Biochemist: The target is a GNAT family acetyltransferase from Alphaproteobacteria: MPEVMVLPELTATPIAGSDPALAEALAAAHLPTEDLADPGRYFFVFSDASGAICGFGGYELPGGHALIRSMVVPETARGRGLGSAILAALLDKVTAAGAREAWLFTKHAAPFFSHRGFRARARYEVPPPVLATKQASSVCPITAVVMSRPLPV

The starting nanobody, numbered sequentially, is: QVQLVESGGGLVQAGDSLTLSCAASGRTSGTYSMGWFRQHPGKEREFVASIRWIADKTYYADSVKGRFTISRDDVKNMVYLQMNSLKPEDTAVYYCAAQRLTPLRGGFDFIYYWGQGTQVTVSS

Structural biologist: Every structure and binding outcome here is computed rather than measured.

Biochemist: What does phenylalanine in place of the binder's Tyr59 do?

Structural biologist: This CDR2 tyrosine rests on the target's loop residues Ser50 and Gly51. The mutant ranks better and becomes the working design. Phenylalanine keeps both contacts and adds target Ser47, suggesting that the ring matters and the hydroxyl is dispensable.

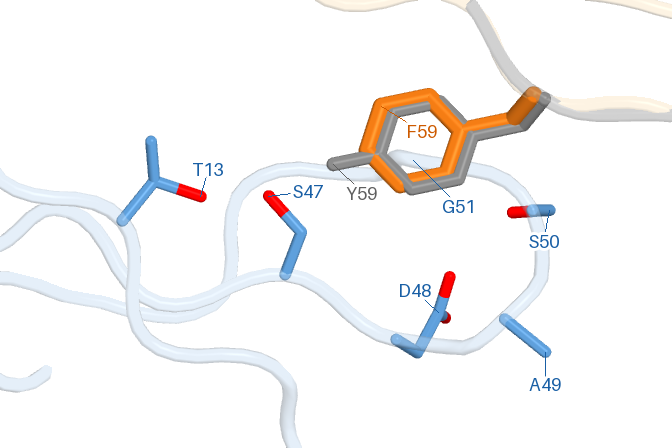
Phenylalanine (orange) in place of Tyr59 (gray), with target residues in blue, including Ser47, Ser50 and Gly51. Dashes in these pictures mark polar contacts in a single prediction; the text goes by what most predictions agree on, which may be fewer bonds.

Biochemist: And arginine in place of Phe108?

Structural biologist: In CDR3, Phe108 lies against target Ala28, Ala29, Val72 and Pro74, with a backbone hydrogen bond to Glu75. Arginine is predicted to impair binding severely. No reliable pose emerges, probably because this nonpolar patch offers nothing to a charge.

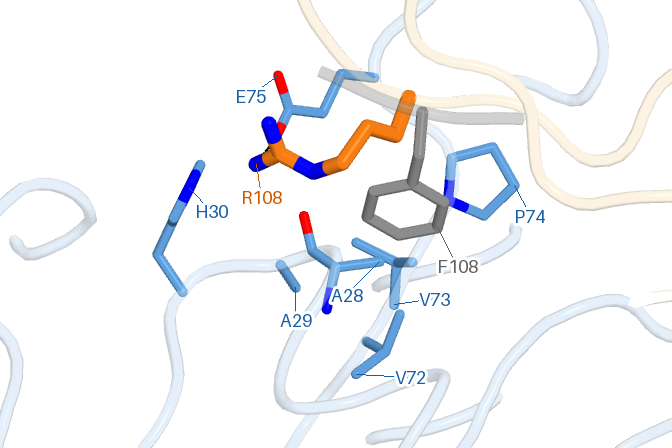
Arginine in place of Phe108, with target Ala28, Ala29, Val72 and Pro74.

Biochemist: What about tryptophan in place of Lys57?

Structural biologist: That CDR2 lysine only grazes target Thr11 and Thr13. The mutant scores far below the working design and cannot be placed with confidence. Such slight contacts don't explain the loss.

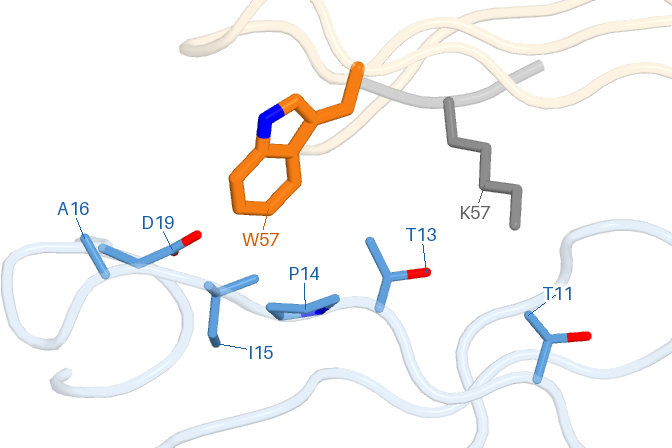
Tryptophan in place of Lys57, with target Thr11 and Thr13.

Biochemist: Tyrosine in place of Gln99?

Structural biologist: Gln99, in CDR3, sits on target Ala52 and Ile53 and hydrogen-bonds to the Ile53 backbone. The edit is expected to reduce affinity. Tyrosine keeps those contacts, but the pose shifts and the binder loses hydrogen bonds to target Glu24 and Ser50, despite a new salt bridge to Asp19. The ring may fit only by displacing the nanobody.

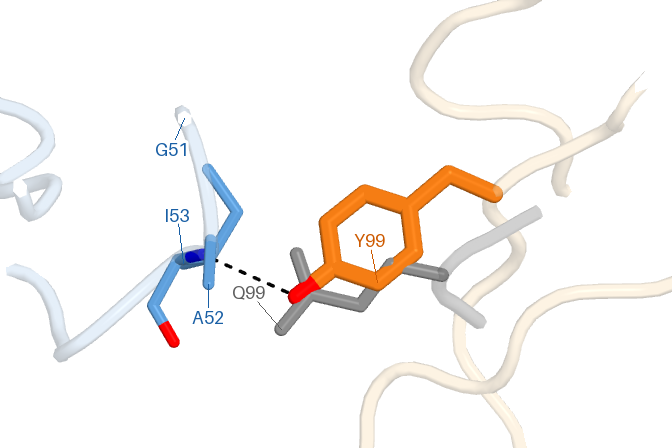
Tyrosine in place of Gln99, with target Gly51, Ala52 and Ile53.

Biochemist: How about asparagine in place of Arg52, with histidine in place of Gly107?

Structural biologist: Arg52, in CDR2, hydrogen-bonds to target Thr13 and Ser47 and touches Val45 and Ile53; Gly107, in CDR3, brushes Glu75. The pair is predicted to improve binding and joins the working design. Asparagine keeps the Ser47 bond and adds one to the target's Gly51 backbone. Histidine leans on Glu75 and forms a backbone-to-backbone bond with Ala28. Either new bond could help, but the credit can't be divided.

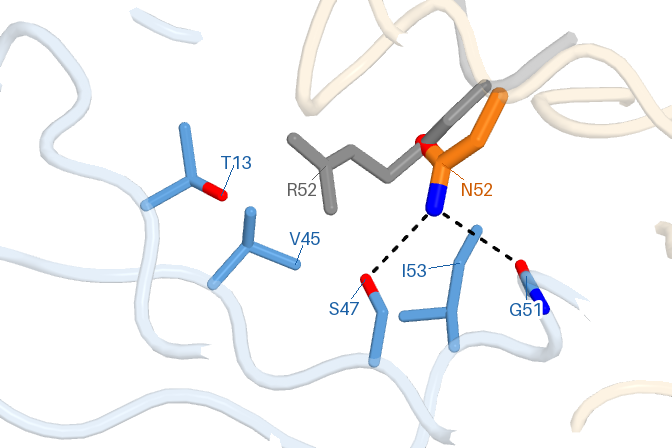
Asparagine in place of Arg52, with target Thr13, Ser47, Gly51 and Ile53.

Biochemist: What happens with serine in place of Ala55?

Structural biologist: This CDR2 alanine contacts Thr13 on a target strand. The mutant ranks far worse. Serine still touches Thr13, but binder Asn52 loses its bond to Gly51, and both it and binder Ile54 leave target Ile53. The loop may be disturbed, though the contacts hardly explain so large a drop.

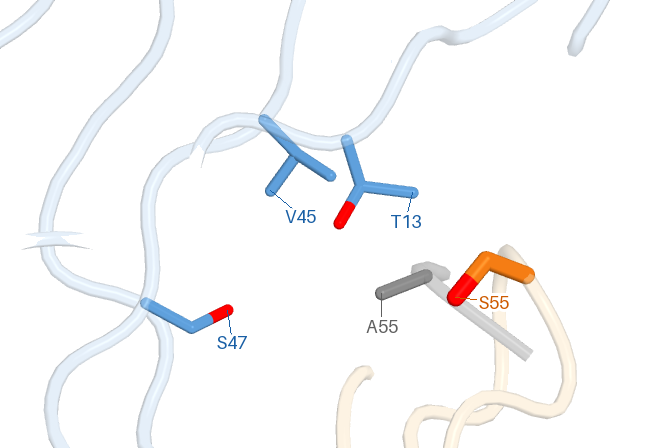
Serine in place of Ala55, with target Thr13, Val45 and Ser47.

Biochemist: And isoleucine in place of Phe108?

Structural biologist: The ring now spans target Ala25, Val72, Val73 and Pro74. Isoleucine is expected to hurt. It keeps the Glu75 backbone bond but covers only Ala28 and Val72, and binder His107 loses its bond to Ala28. Being hydrophobic is apparently not enough.

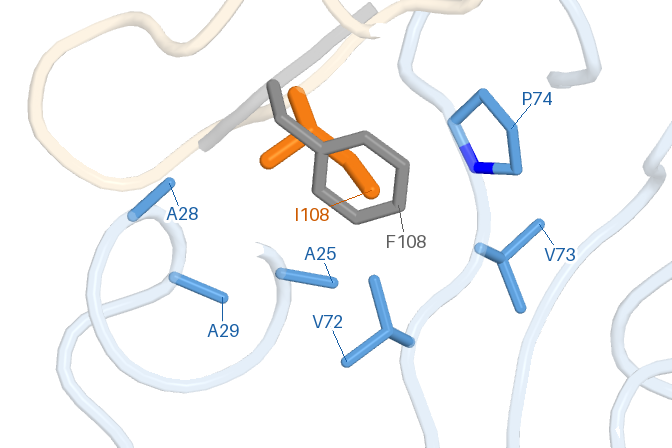
Isoleucine in place of Phe108, with target Ala25, Ala28, Val72 and Pro74.

Biochemist: Leucine in place of Gly106?

Structural biologist: This CDR3 glycine skims target Ala28, Ala29 and His30. The mutant scores below the working design. Leucine makes only glancing contact with Ala28 and His30, so it may cost the loop glycine's conformational freedom for little return.

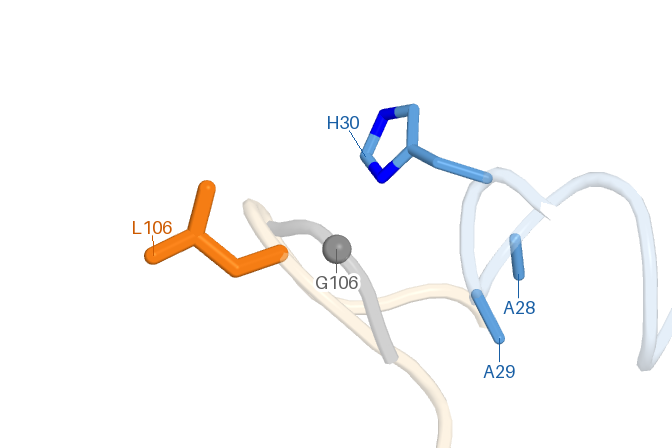
Leucine in place of Gly106, with target Ala28, Ala29 and His30.

Biochemist: What of asparagine in place of Phe59, plus proline in place of Phe108?

Structural biologist: Phe59 covers target Ser47, Ser50 and Gly51, and Phe108 the patch around Val72. Together the edits are expected to reduce affinity sharply, and no credible pose results. Both rings are gone, and proline has no amide hydrogen for backbone bonding, but either edit could be responsible.

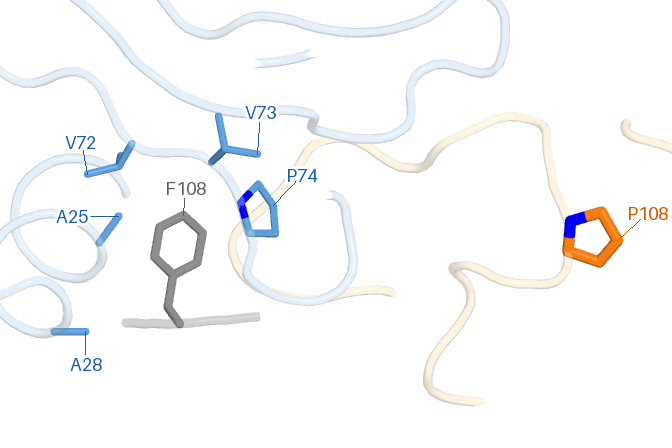
Proline in place of Phe108, laid onto the earlier pose, with target Ala25, Val72 and Pro74.

Biochemist: And lysine in place of Gln99, with leucine in place of Phe108?

Structural biologist: Gln99 touches target Ala52 and bonds to the Ile53 backbone, while Phe108 bridges Ala25 and Pro74. This mutant ranks far worse, with its placement uncertain. A charge beside nonpolar residues and the missing ring are both plausible causes.

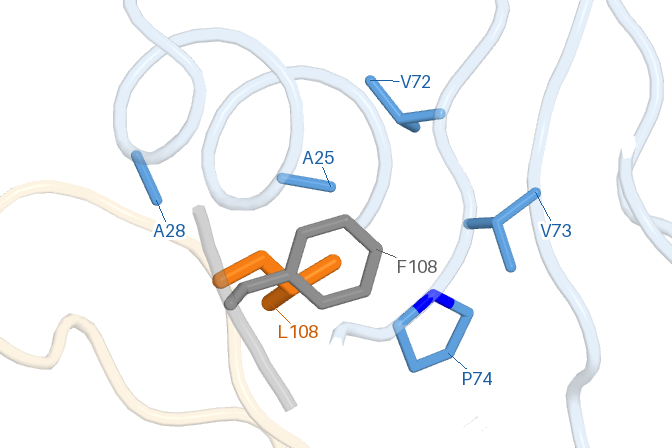
Leucine in place of Phe108, laid onto the earlier pose, with target Ala25, Val72 and Pro74.

Biochemist: What does valine in place of His107 do?

Structural biologist: His107 lies against target Glu75 and bonds backbone to backbone with Ala28. Valine is predicted to impair binding. It still touches Glu75, but the Ala28 bond disappears, perhaps because branching so near the backbone changes the loop's shape.

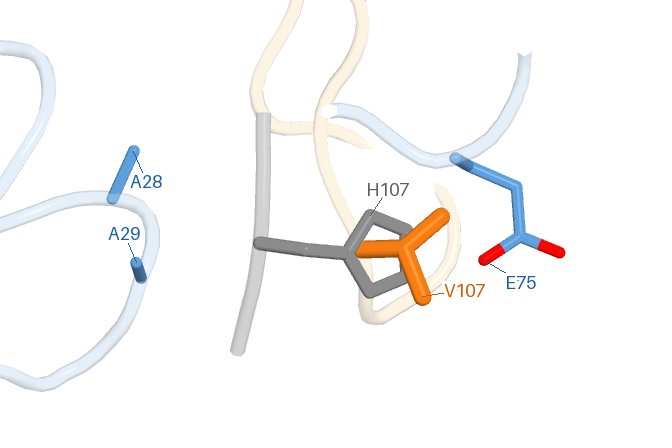
Valine in place of His107, with target Ala28, Ala29 and Glu75.

Biochemist: And arginine in place of His107?

Structural biologist: The same Ala28 and Glu75 contacts are at stake. The mutant ranks about level, so histidine stays. Arginine preserves both and adds a salt bridge to Glu75, but it also nears the target's Arg78, whose like charge may cancel the gain.

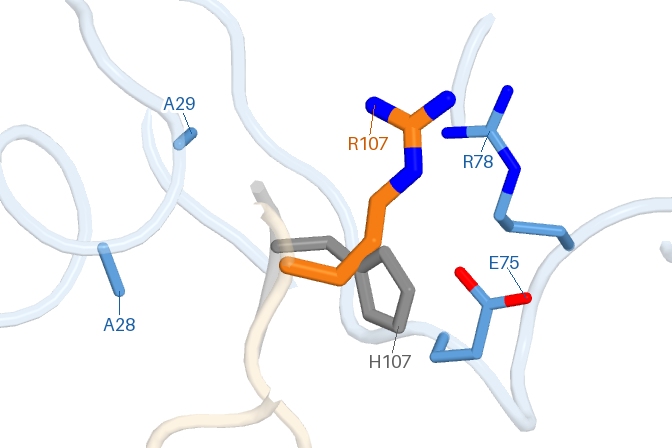
Arginine in place of His107, with target Ala28, Glu75 and Arg78.

Biochemist: Aspartate in place of Phe59?

Structural biologist: That ring lies across target Ser47, Ser50 and Gly51. Aspartate is expected to hurt badly, and no dependable pose is found. A short, charged side chain probably cannot replace the flat surface that tyrosine and phenylalanine both offer this loop.

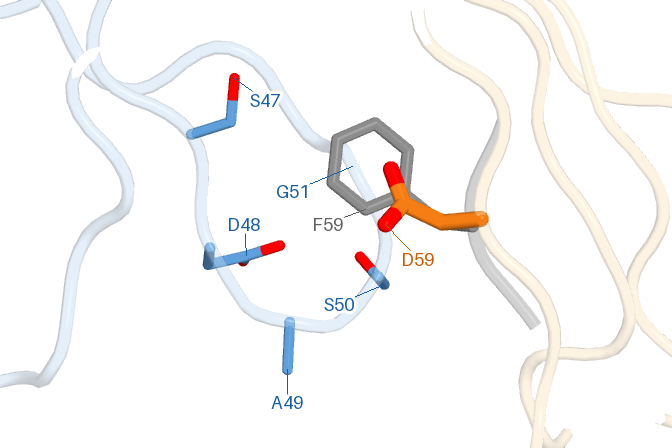
Aspartate in place of Phe59, with target Ser47, Asp48, Ser50 and Gly51.

Biochemist: How does valine in place of Phe108 fare?

Structural biologist: Phenylalanine reaches target Ala25 and the stretch from Val72 to Pro74. The mutant ranks worse. Valine retains the Glu75 backbone bond but touches only Ala28 and Ala29, and binder His107 again loses its Ala28 bond. Like isoleucine, it seems too small to span the patch.

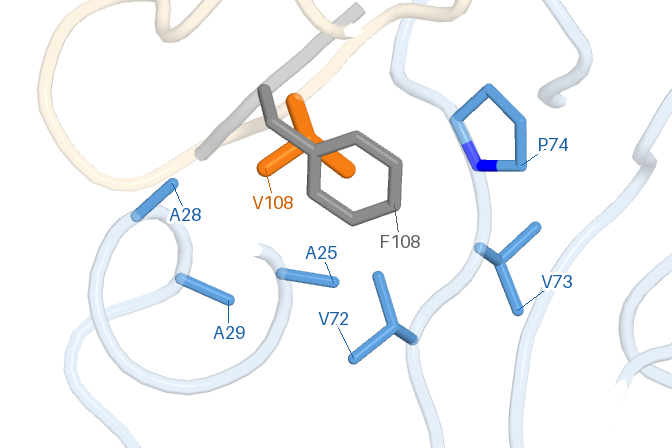
Valine in place of Phe108, with target Ala28, Ala29, Val72 and Pro74.

Biochemist: What about arginine in place of the binder's Ser50, and tyrosine in place of Ile54?

Structural biologist: Both are in CDR2. The serine bonds to the backbone of the target's own Ser50, and Ile54 nestles among target Ala21, Val45, Ile53 and Phe56. The pair scores below the working design. Arginine keeps that bond and adds contacts with target Gly51 and Ala52. Tyrosine hydrogen-bonds to Asp19 but leaves Ala21, Ile53 and Phe56. That lost nonpolar packing may be the cost, though neither edit is isolated.

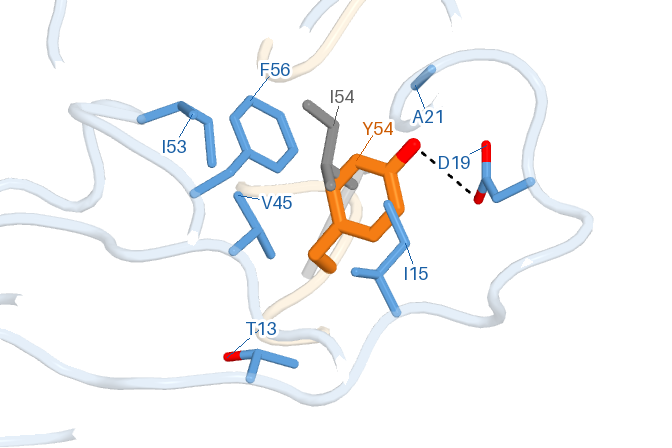
Tyrosine in place of Ile54, with target Asp19, Ala21, Ile53 and Phe56.

Biochemist: And tryptophan in place of Asn52, with tyrosine in place of Ala55?

Structural biologist: Asn52 bonds to target Ser47 and Gly51 and touches Ile53; Ala55 meets Thr13. Predicted binding is essentially unchanged, and the edits are not kept. Tryptophan spreads over target Thr13 and Val45, keeping the Gly51 bond but not the Ser47 one, while tyrosine reaches Ile15 and bonds to Asp19. Binder Ile54 loses Ala21 and Val45, so gains and losses may balance.

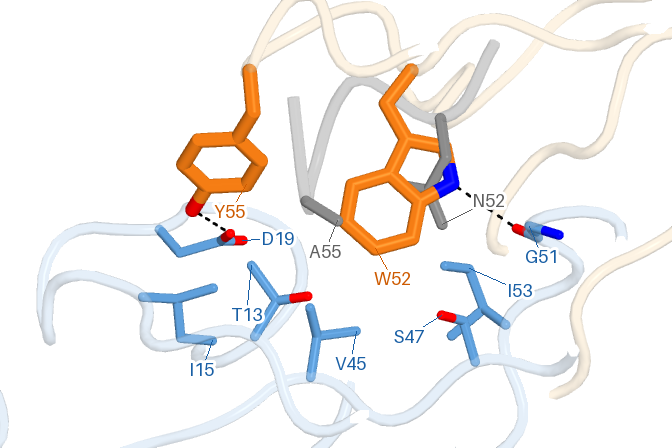
Tryptophan in place of Asn52 and tyrosine in place of Ala55, with target Thr13, Asp19 and Gly51.

Biochemist: Valine in place of Ser33?

Structural biologist: This CDR1 serine makes only faint contact with target Gly51 and Ile53. The edit is expected to enhance affinity and enters the working design. Valine settles against target Ala52 and Ile53, whose nonpolar side chains probably suit it better than a hydroxyl.

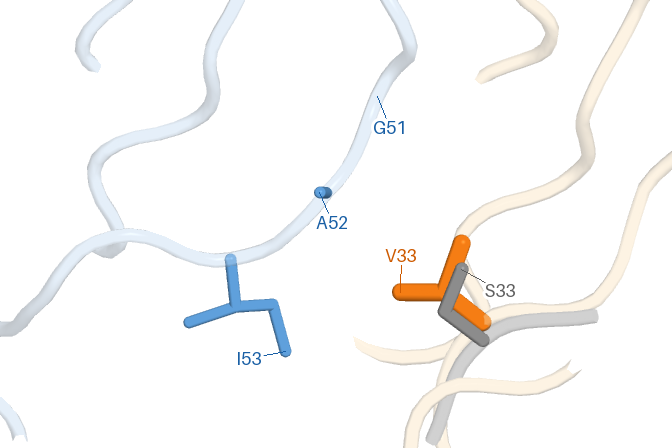
Valine in place of Ser33, with target Gly51, Ala52 and Ile53.

Biochemist: Which design is best overall?

Structural biologist: This one, carrying Val33, Asn52, Phe59 and His107, which ranks far better than the start and has a confidently predicted interface: QVQLVESGGGLVQAGDSLTLSCAASGRTSGTYVMGWFRQHPGKEREFVASINWIADKTFYADSVKGRFTISRDDVKNMVYLQMNSLKPEDTAVYYCAAQRLTPLRGHFDFIYYWGQGTQVTVSS

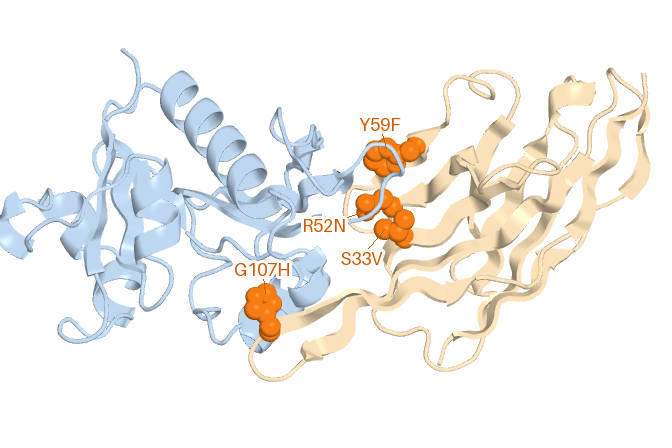
The final complex, target pale blue and binder pale orange, with side chains that differ from the start as orange spheres.

Biochemist: So what does this target want from a binder?

Structural biologist: The predictions favor two aromatic anchors: binder Phe108 between the target's Ala25 helix and Val72 to Pro74, and Phe59 over target Ser50 and Gly51. Around target Ile53, they favor nonpolar packing from binder Val33, Ile54 and Phe110.

Hydrogen bonds surround that packing, several of them to the target's backbone. Binder Gln99 bonds to Ile53, Asn52 to Ser47 and Gly51, Ser50 to Ser50, Tyr32 to Glu24, and Asp109 to Glu75 and Thr76. At binder position 107, histidine or arginine preserves the bond to Ala28.

The predictions argue against charge at either anchor, small branched residues at binder positions 107 and 108, and serine at 55. They also favor keeping Lys57, Gln99 and Gly106 over the bulkier replacements tried, even where the original residue scarcely meets the target.